Nanobody variants against a putative endonuclease

The target is a putative endonuclease: MPSDERPWFLYLIECRDGSYYAGITNDLDARYRAHVDGKGARYTRSHPPLRLLGSKSYPDRAAASRAEWEIKQLPKAKKPGFLTP

The starting nanobody, the first baseline, is: EVQLVESGGRLVRTGGSLRLSCAASGDTSSIAVVGWFRQAPGKEREVVAEIWRSTGVTVHADFVKGRFTISRDNAKNTVYLQMNSLKPEDTAVYYCAAIAITRGGFTFRHWGQGTQVTVSS

A model of the two together, with the target as the first chain:
């Protein structure tokens, strides 16, 4: 039985108002559904999601959390590039 | 690799209906999200709708809600855009796009070549 080594994802979504929201999760589909249903984050309740811009995997939650902090420091225009290889 | 082929674009009259198809081939199991985008001459490309493969969650842009519906047939690896109550402002090239998540965890967006929809008065 494999260990609980599920990857964690940093993801970036574009909201309906044109703003971007970044977050982390170990289940991208479920997390995106939560945002669409208004159950994901305070920000996305006020700024509903429009589309996924991209994601990138990390080996554990701690690495993903550090990446989340880093992407949030970037100017909006630079955020999508953070998710490319 | 993933390849996407759009079909179904044609000339229709105002008020008409049209169904677009996006057939995916190649490594289709890696596809997480499929979307429809459009680009009218002289305008930036804009998202129309997207559908998530696993949950079936859909999101439609505000300007098409109620008139257009994205749907899927996972067995045929095909995503559709049903377009009703068409208006001249819907005239554009419609593109299918997929976001694939590889085993390395990177996401790649793949685009089709586009299909022209023209709505006449």
């Amino acid at each position: 039985m494999p260990s609980d080594e599920r990857p964690w994802f940093l993801y970036l979504i574009e909201c309906r108002d044109g703003s971007y929201y970044a977050g982390i999760t170990n289940d991208l589909d479920a997390r995106y559904r939560a945002h669409v249903d208004g159950k994901g984050a305070r920000y996305t309740r006020s700024h509903p999601p429009l589309r996924l811009l991209g994601s990138k995997s990390y080996p554990d939650r701690a690495a993903a959390s550090r990446a989340e902090w880093e992407i949030k420091q970037l100017p909006k225009a630079k955020k999508p590039g953070f998710l490319t290889p | 690799e993933v390849q996407l082929v759009e079909s179904g674009g044609r000339l229709v009259r105002t008020g008409g209906s049209l169904r677009l198809s996006c057939a995916a081939s190649g490594d289709t199991s890696s596809i997480a999200v499929v979307g429809w985008f459009r680009q009218a001459p002289g305008k930036e490309r804009e998202v129309v709708a997207e559908i998530w493969r696993s949950t079936g969650v859909t999101v439609h842009a505000d300007f098409v809600k109620g008139r257009f519906t994205i749907s899927r047939d996972n067995a045929k690896n095909t995503v559709y855009l049903q377009m009703n109550s068409l208006k001249p402002e819907d005239t554009a090239v419609y593109y299918c796009a997929a976001i694939a998540i590889t085993r390395g965890g990177f996401t790649f967006r793949h685009w089709g070549q586009g299909t022209q929809v023209t709505v006449s008065s």

All structures and outcomes here come from computed predictions, not from measurements.

The first mutant is p.Trp52Phe/p.Phe106Tyr. Binder Trp52, in CDR2, rests against target Leu28, Asp29, Tyr32 and Leu52, while Phe106, in CDR3, touches target Lys56 and Pro85. Applied to this binder, the pair is predicted to be highly detrimental to binding. The mutant cannot be placed reliably on the target, so its contacts are unknown. A smaller ring at 52 may cover too little surface, but this mutant cannot separate the two substitutions.

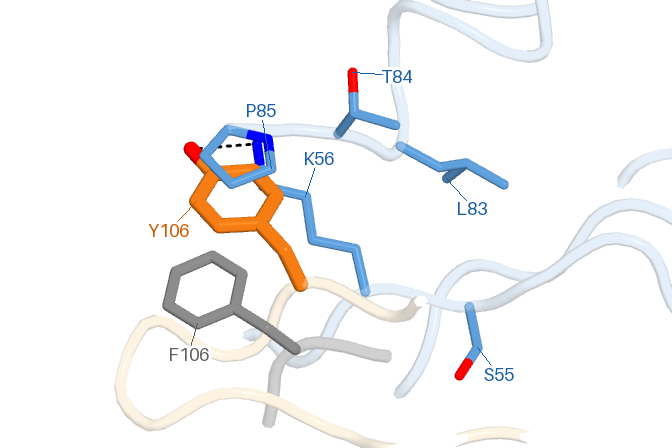
Binder p.Phe106Tyr, with the old side chain gray, the new one orange, and target residues including Lys56 and Pro85 blue. In every panel, a dashed line is a polar contact in that particular model; only those that persist from model to model count as bonds in the text.

The next mutant, p.Glu50Ile, replaces a CDR2 glutamate that hydrogen bonds to target Tyr32 and lies against Arg51. Under this substitution, the interface is expected to become much weaker. No dependable complex emerges. Isoleucine's side chain can neither accept the tyrosine's hydrogen bond nor offset the arginine's charge, which probably explains the loss.

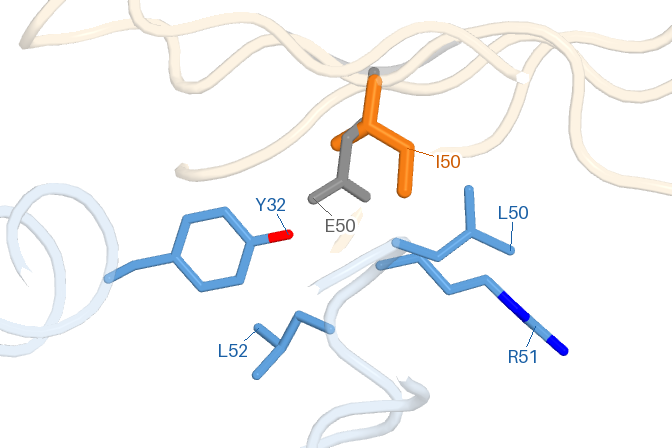
Binder p.Glu50Ile, laid onto the baseline pose, with target Tyr32, Leu50, Arg51 and Leu52.

With p.Trp52Arg, a flexible cation replaces the indole covering target Leu28, Asp29, Tyr32 and Leu52. I read the prediction as a large loss for binding. The binding mode is left uncertain. Arginine could in principle pair with target Asp29, but that apparently cannot replace a broad ring against two leucines and a tyrosine.

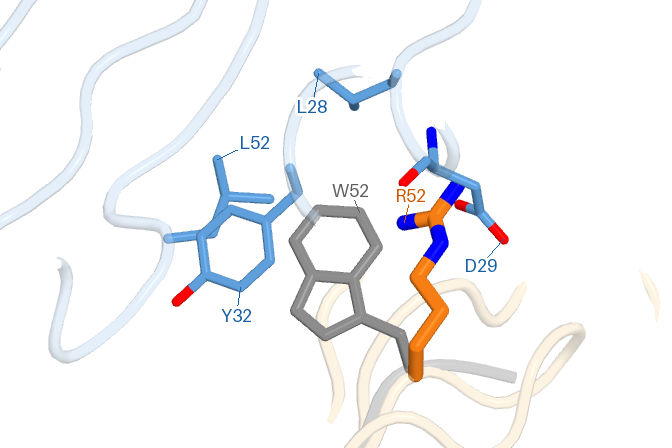
Binder p.Trp52Arg, laid onto the baseline pose, with target Leu28, Asp29, Tyr32 and Leu52.

In CDR3, p.Gly105His adds a side chain to a residue whose backbone hydrogen bonds to that of target Ser57. Predicted affinity after this substitution is sharply reduced. There is no trustworthy structure to inspect, but the backbone pairing may depend on glycine's small size or conformational freedom.

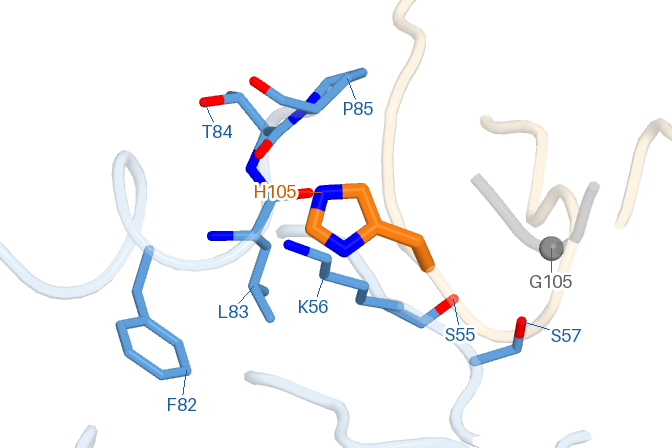
Binder p.Gly105His, laid onto the baseline pose, with target Ser55 to Ser57 and Phe82 to Pro85.

The mutant p.Glu50Asp/p.Ser54Phe changes two CDR2 residues: Glu50, the partner of target Tyr32, and Ser54, which hydrogen bonds to target Asp29. Together they are predicted to be very harmful to binding. The new contacts cannot be assigned. Aspartate may fall short of the tyrosine, and phenylalanine offers a carboxylate no side-chain hydrogen bond, so either or both could be responsible.

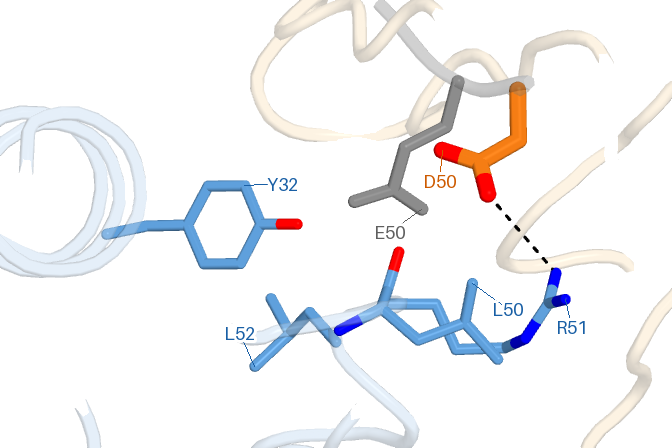
Binder p.Glu50Asp with target Tyr32, Leu50, Arg51 and Leu52.

The substitution p.Phe106Trp enlarges the CDR3 ring that lies against target Lys56 and Pro85. The modelled interface becomes weaker. The mutant's placement is uncertain, but a fused double ring may fit poorly beside the target's C-terminal proline.

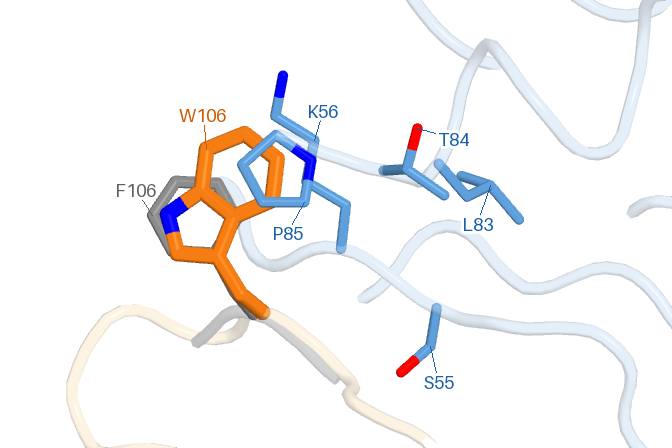
Binder p.Phe106Trp with target Ser55, Lys56 and Leu83 to Pro85.

Next is p.Thr55Asn/p.Thr107Ser. Binder Thr55, in CDR2, touches target Asp29 and makes a backbone hydrogen bond to it, while Thr107, in CDR3, sits against target Ser55 and bonds to its backbone. As computed, the pair is a heavy loss for binding. No reliable arrangement is found. Both replacements remain polar but lack threonine's branched shape, which may support packing or loop geometry at either site.

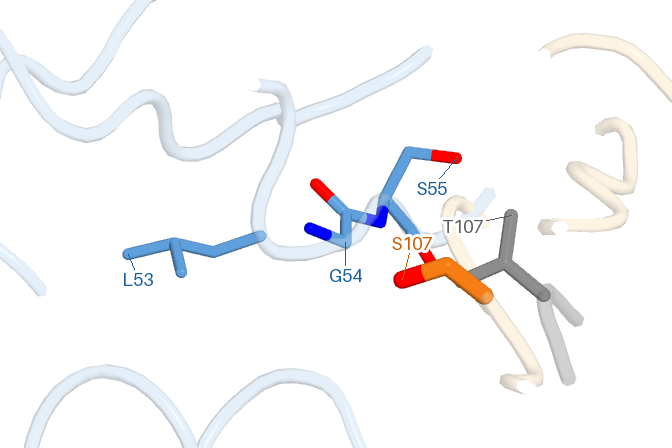
Binder p.Thr107Ser, laid onto the baseline pose, with target Leu53, Gly54 and Ser55.

With p.Trp52Val, a small aliphatic group replaces the CDR2 ring that spans target Leu28, Asp29, Tyr32 and Leu52. Expected affinity is greatly reduced. The model settles on no clear complex. Hydrophobic character alone seems insufficient here, presumably because valine cannot reach across the patch.

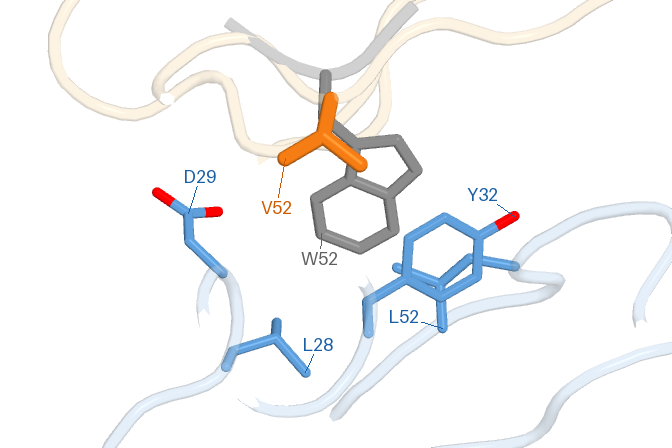
Binder p.Trp52Val with target Leu28, Asp29, Tyr32 and Leu52.

The mutant p.Val59Trp makes the opposite exchange at a CDR2 valine that touches target Leu50. Applied to the baseline, it is predicted to be severely detrimental to binding. Its contacts cannot be read with confidence. The likeliest explanation is that the space beside the leucine holds a valine but not an indole.

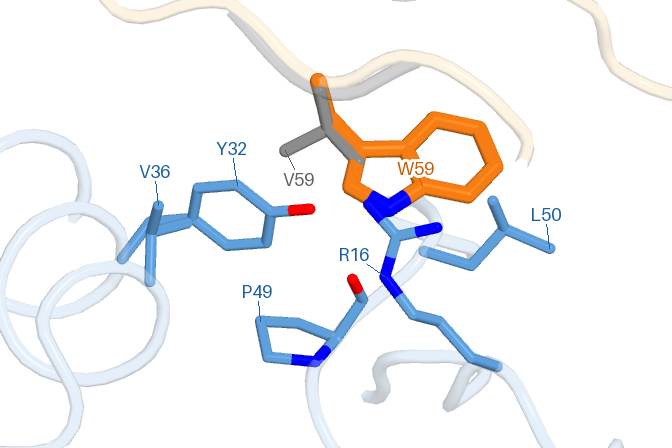
Binder p.Val59Trp, laid onto the baseline pose, with target Arg16, Tyr32, Val36, Pro49 and Leu50.

In p.Ser54Arg, the CDR2 serine that hydrogen bonds to target Asp29 gives way to a long, basic side chain. Under this substitution, the interface is predicted to become much stronger. Arg54 still lies against target Asp29 and forms salt bridges with both it and Asp27. Its reach and positive charge probably suit this acidic spot, where a loop enters a helix, better than a short hydroxyl does. This mutant becomes the baseline.

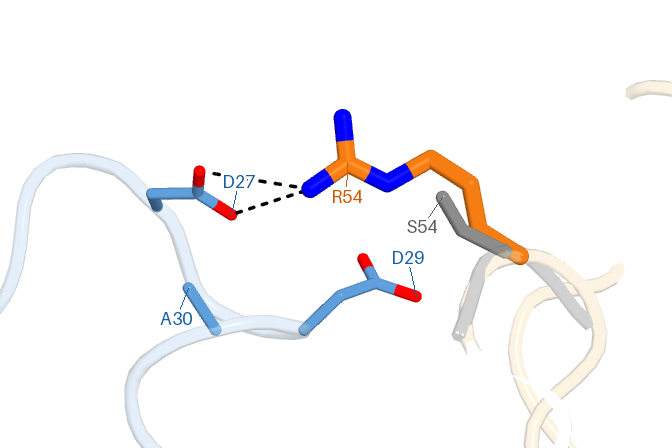
Binder p.Ser54Arg with target Asp27, Asp29 and Ala30.

The substitution p.Arg54Thr puts a small, branched alcohol in place of the arginine bridging target Asp27 and Asp29. I read the computed result as a loss for binding. Thr54 touches and hydrogen bonds to target Asp29 much as serine did, but both salt bridges are gone. This supports the inference that charge pairing is worth more here than neutral hydrogen bonds. Arg54 stays.

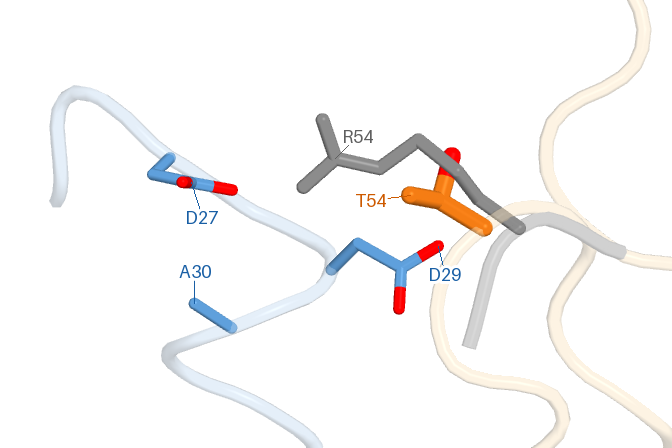
Binder p.Arg54Thr with target Asp27, Asp29 and Ala30.

In CDR3, p.Ile99Leu moves the branch point of a side chain that rests on target Leu52. Predicted affinity after the substitution is improved. Leu99 touches the same leucine, while binder Arg54 loses its salt bridge to target Asp27 in this model. The contacts do not explain the gain, though leucine may simply fit with less strain. Leu99 joins Arg54 in the baseline.

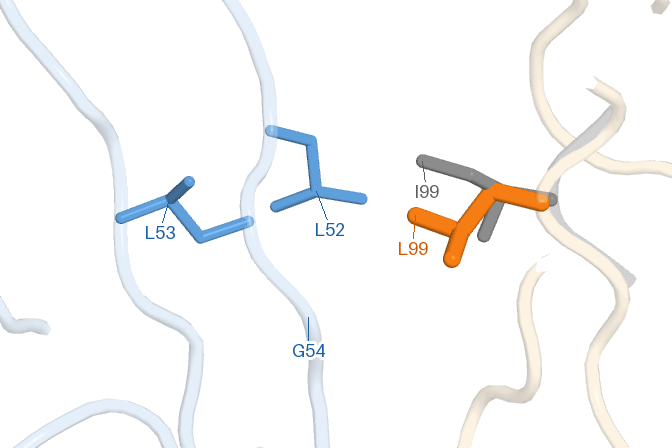
Binder p.Ile99Leu with target Leu52, Leu53 and Gly54.

The mutant p.Phe106Tyr/p.Phe108Lys changes two CDR3 rings. In the current baseline, Phe106 touches target Lys56, Thr84 and Pro85, and Phe108 has no consistent contact with the target. The pair is predicted to be beneficial for binding. Tyr106 keeps only the contact with target Pro85, and Lys108 likewise finds no lasting partner, so the contacts offer no clear reason. A more polar loop may sit differently, but neither substitution can be credited alone. Both are carried forward.

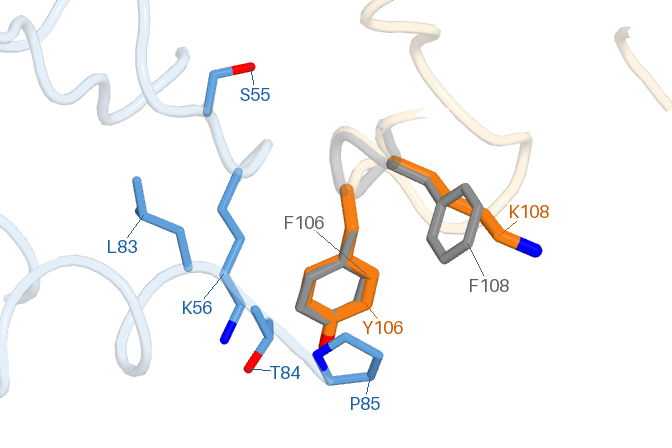
Binder p.Phe106Tyr/p.Phe108Lys with target Ser55, Lys56 and Leu83 to Pro85.

With p.Trp52Arg/p.Tyr106Met, flexible chains replace the indole on target Leu28, Asp29, Tyr32 and Leu52 and the phenol on target Pro85. The interface is expected to become far weaker. No credible binding geometry results. Since p.Trp52Arg alone is very damaging in the starting design, it could account for this outcome, leaving the effect of methionine unknown.

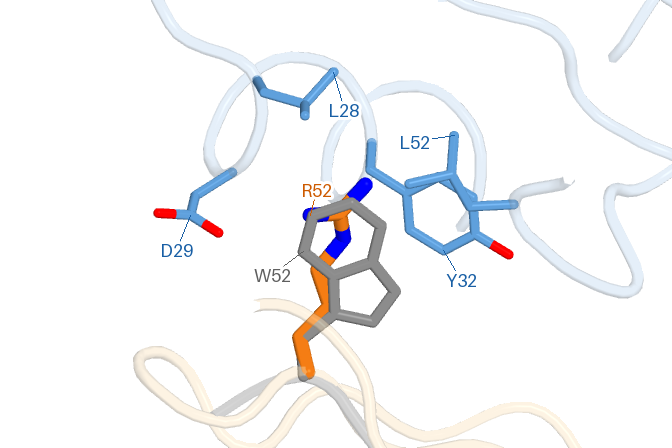
Binder p.Trp52Arg, laid onto the baseline pose, with target Leu28, Asp29, Tyr32 and Leu52.

The single substitution p.Trp52Phe keeps an aromatic ring where tryptophan meets target Leu28, Asp29, Tyr32 and Leu52. As I see the prediction, it is a major loss for binding. Phe52 retains the other partners but no longer reaches target Leu28, and binder Glu50 loses its hydrogen bond to target Tyr32. Binder Arg54 and Thr55 gain backbone hydrogen bonds to target Asp29, evidently without compensating. The full indole probably both covers the patch and keeps its neighbors aligned.

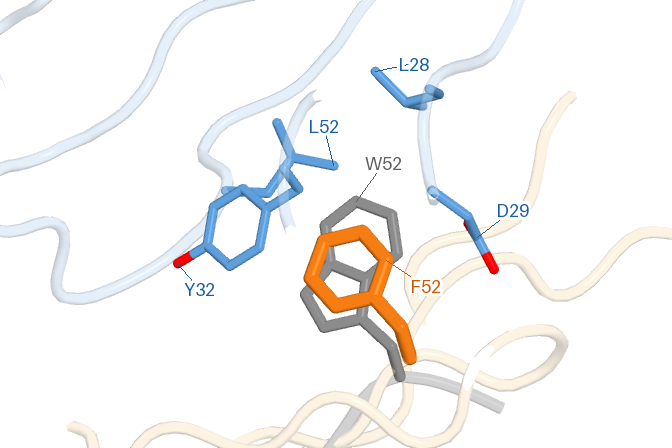
Binder p.Trp52Phe with target Leu28, Asp29, Tyr32 and Leu52.

The mutant p.Glu50Asp/p.Tyr106Arg shortens the CDR2 acid that meets target Tyr32 and Arg51, and puts a cation in place of the CDR3 ring on target Pro85. Computed affinity is greatly reduced. Asp50 only grazes target Leu50 and Arg51, with no bond to Tyr32. Arg106 lies against target Lys56, bringing like charges together, although binder Gly104 gains a backbone hydrogen bond to target Ser57. Lost reach and repulsion are both plausible causes, and their shares cannot be separated. The baseline stands.

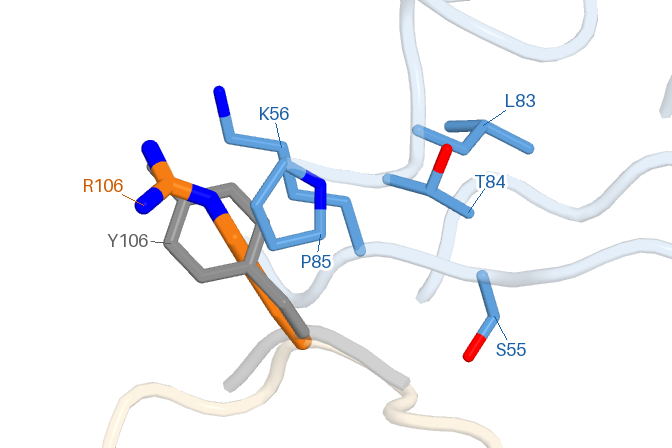
Binder p.Tyr106Arg with target Ser55, Lys56 and Leu83 to Pro85.

The best design overall is p.Ser54Arg/p.Ile99Leu/p.Phe106Tyr/p.Phe108Lys, which has a confidently modelled interface and is predicted to bind far better than the start: EVQLVESGGRLVRTGGSLRLSCAASGDTSSIAVVGWFRQAPGKEREVVAEIWRRTGVTVHADFVKGRFTISRDNAKNTVYLQMNSLKPEDTAVYYCAALAITRGGYTKRHWGQGTQVTVSS

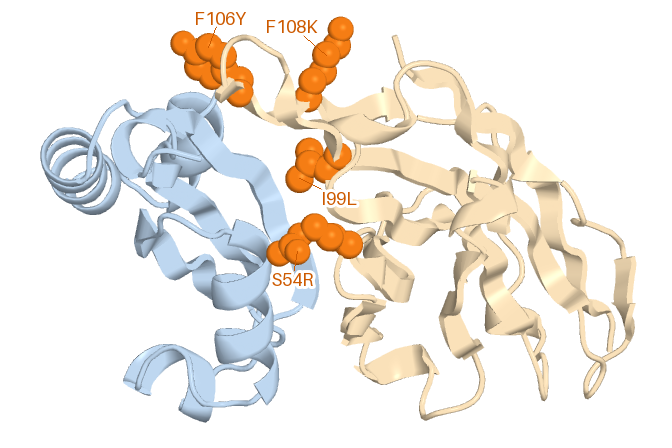
The whole final complex, with the target pale blue, the binder pale orange, and side chains that differ from the start as orange spheres.

The predictions favor a binder whose CDR2 closely matches the target helix carrying Leu28, Asp29 and Tyr32. Binder position 52 calls for tryptophan, since phenylalanine, valine and arginine each fare far worse on their own. Position 50 favors glutamate, apparently for its reach to target Tyr32, and position 54 favors arginine, which pairs with both target Asp27 and Asp29 in the final model. Around them, binder Thr55 and Val57 lie along the helix, and a compact Val59 meets target Leu50.

In CDR3, the predictions favor keeping Gly105 and Thr107, whose backbones pair with target Ser57 and Ser55, and prefer leucine to isoleucine at 99, against target Leu52. A single aromatic ring suits binder position 106, beside target Pro85, with the best result coming from tyrosine together with binder Lys108. The framework contributes Phe37 and Val47 against target Arg51, and His60 and Asp62 against target Arg16, though no mutant tests these.

The predictions argue against shrinking or charging binder position 52, a hydrophobic residue at 50, and added bulk such as tryptophan at 59 or 106 or histidine at 105. Aspartate at 50 and arginine at 106 also look unfavorable, with the caution that neither is tested alone.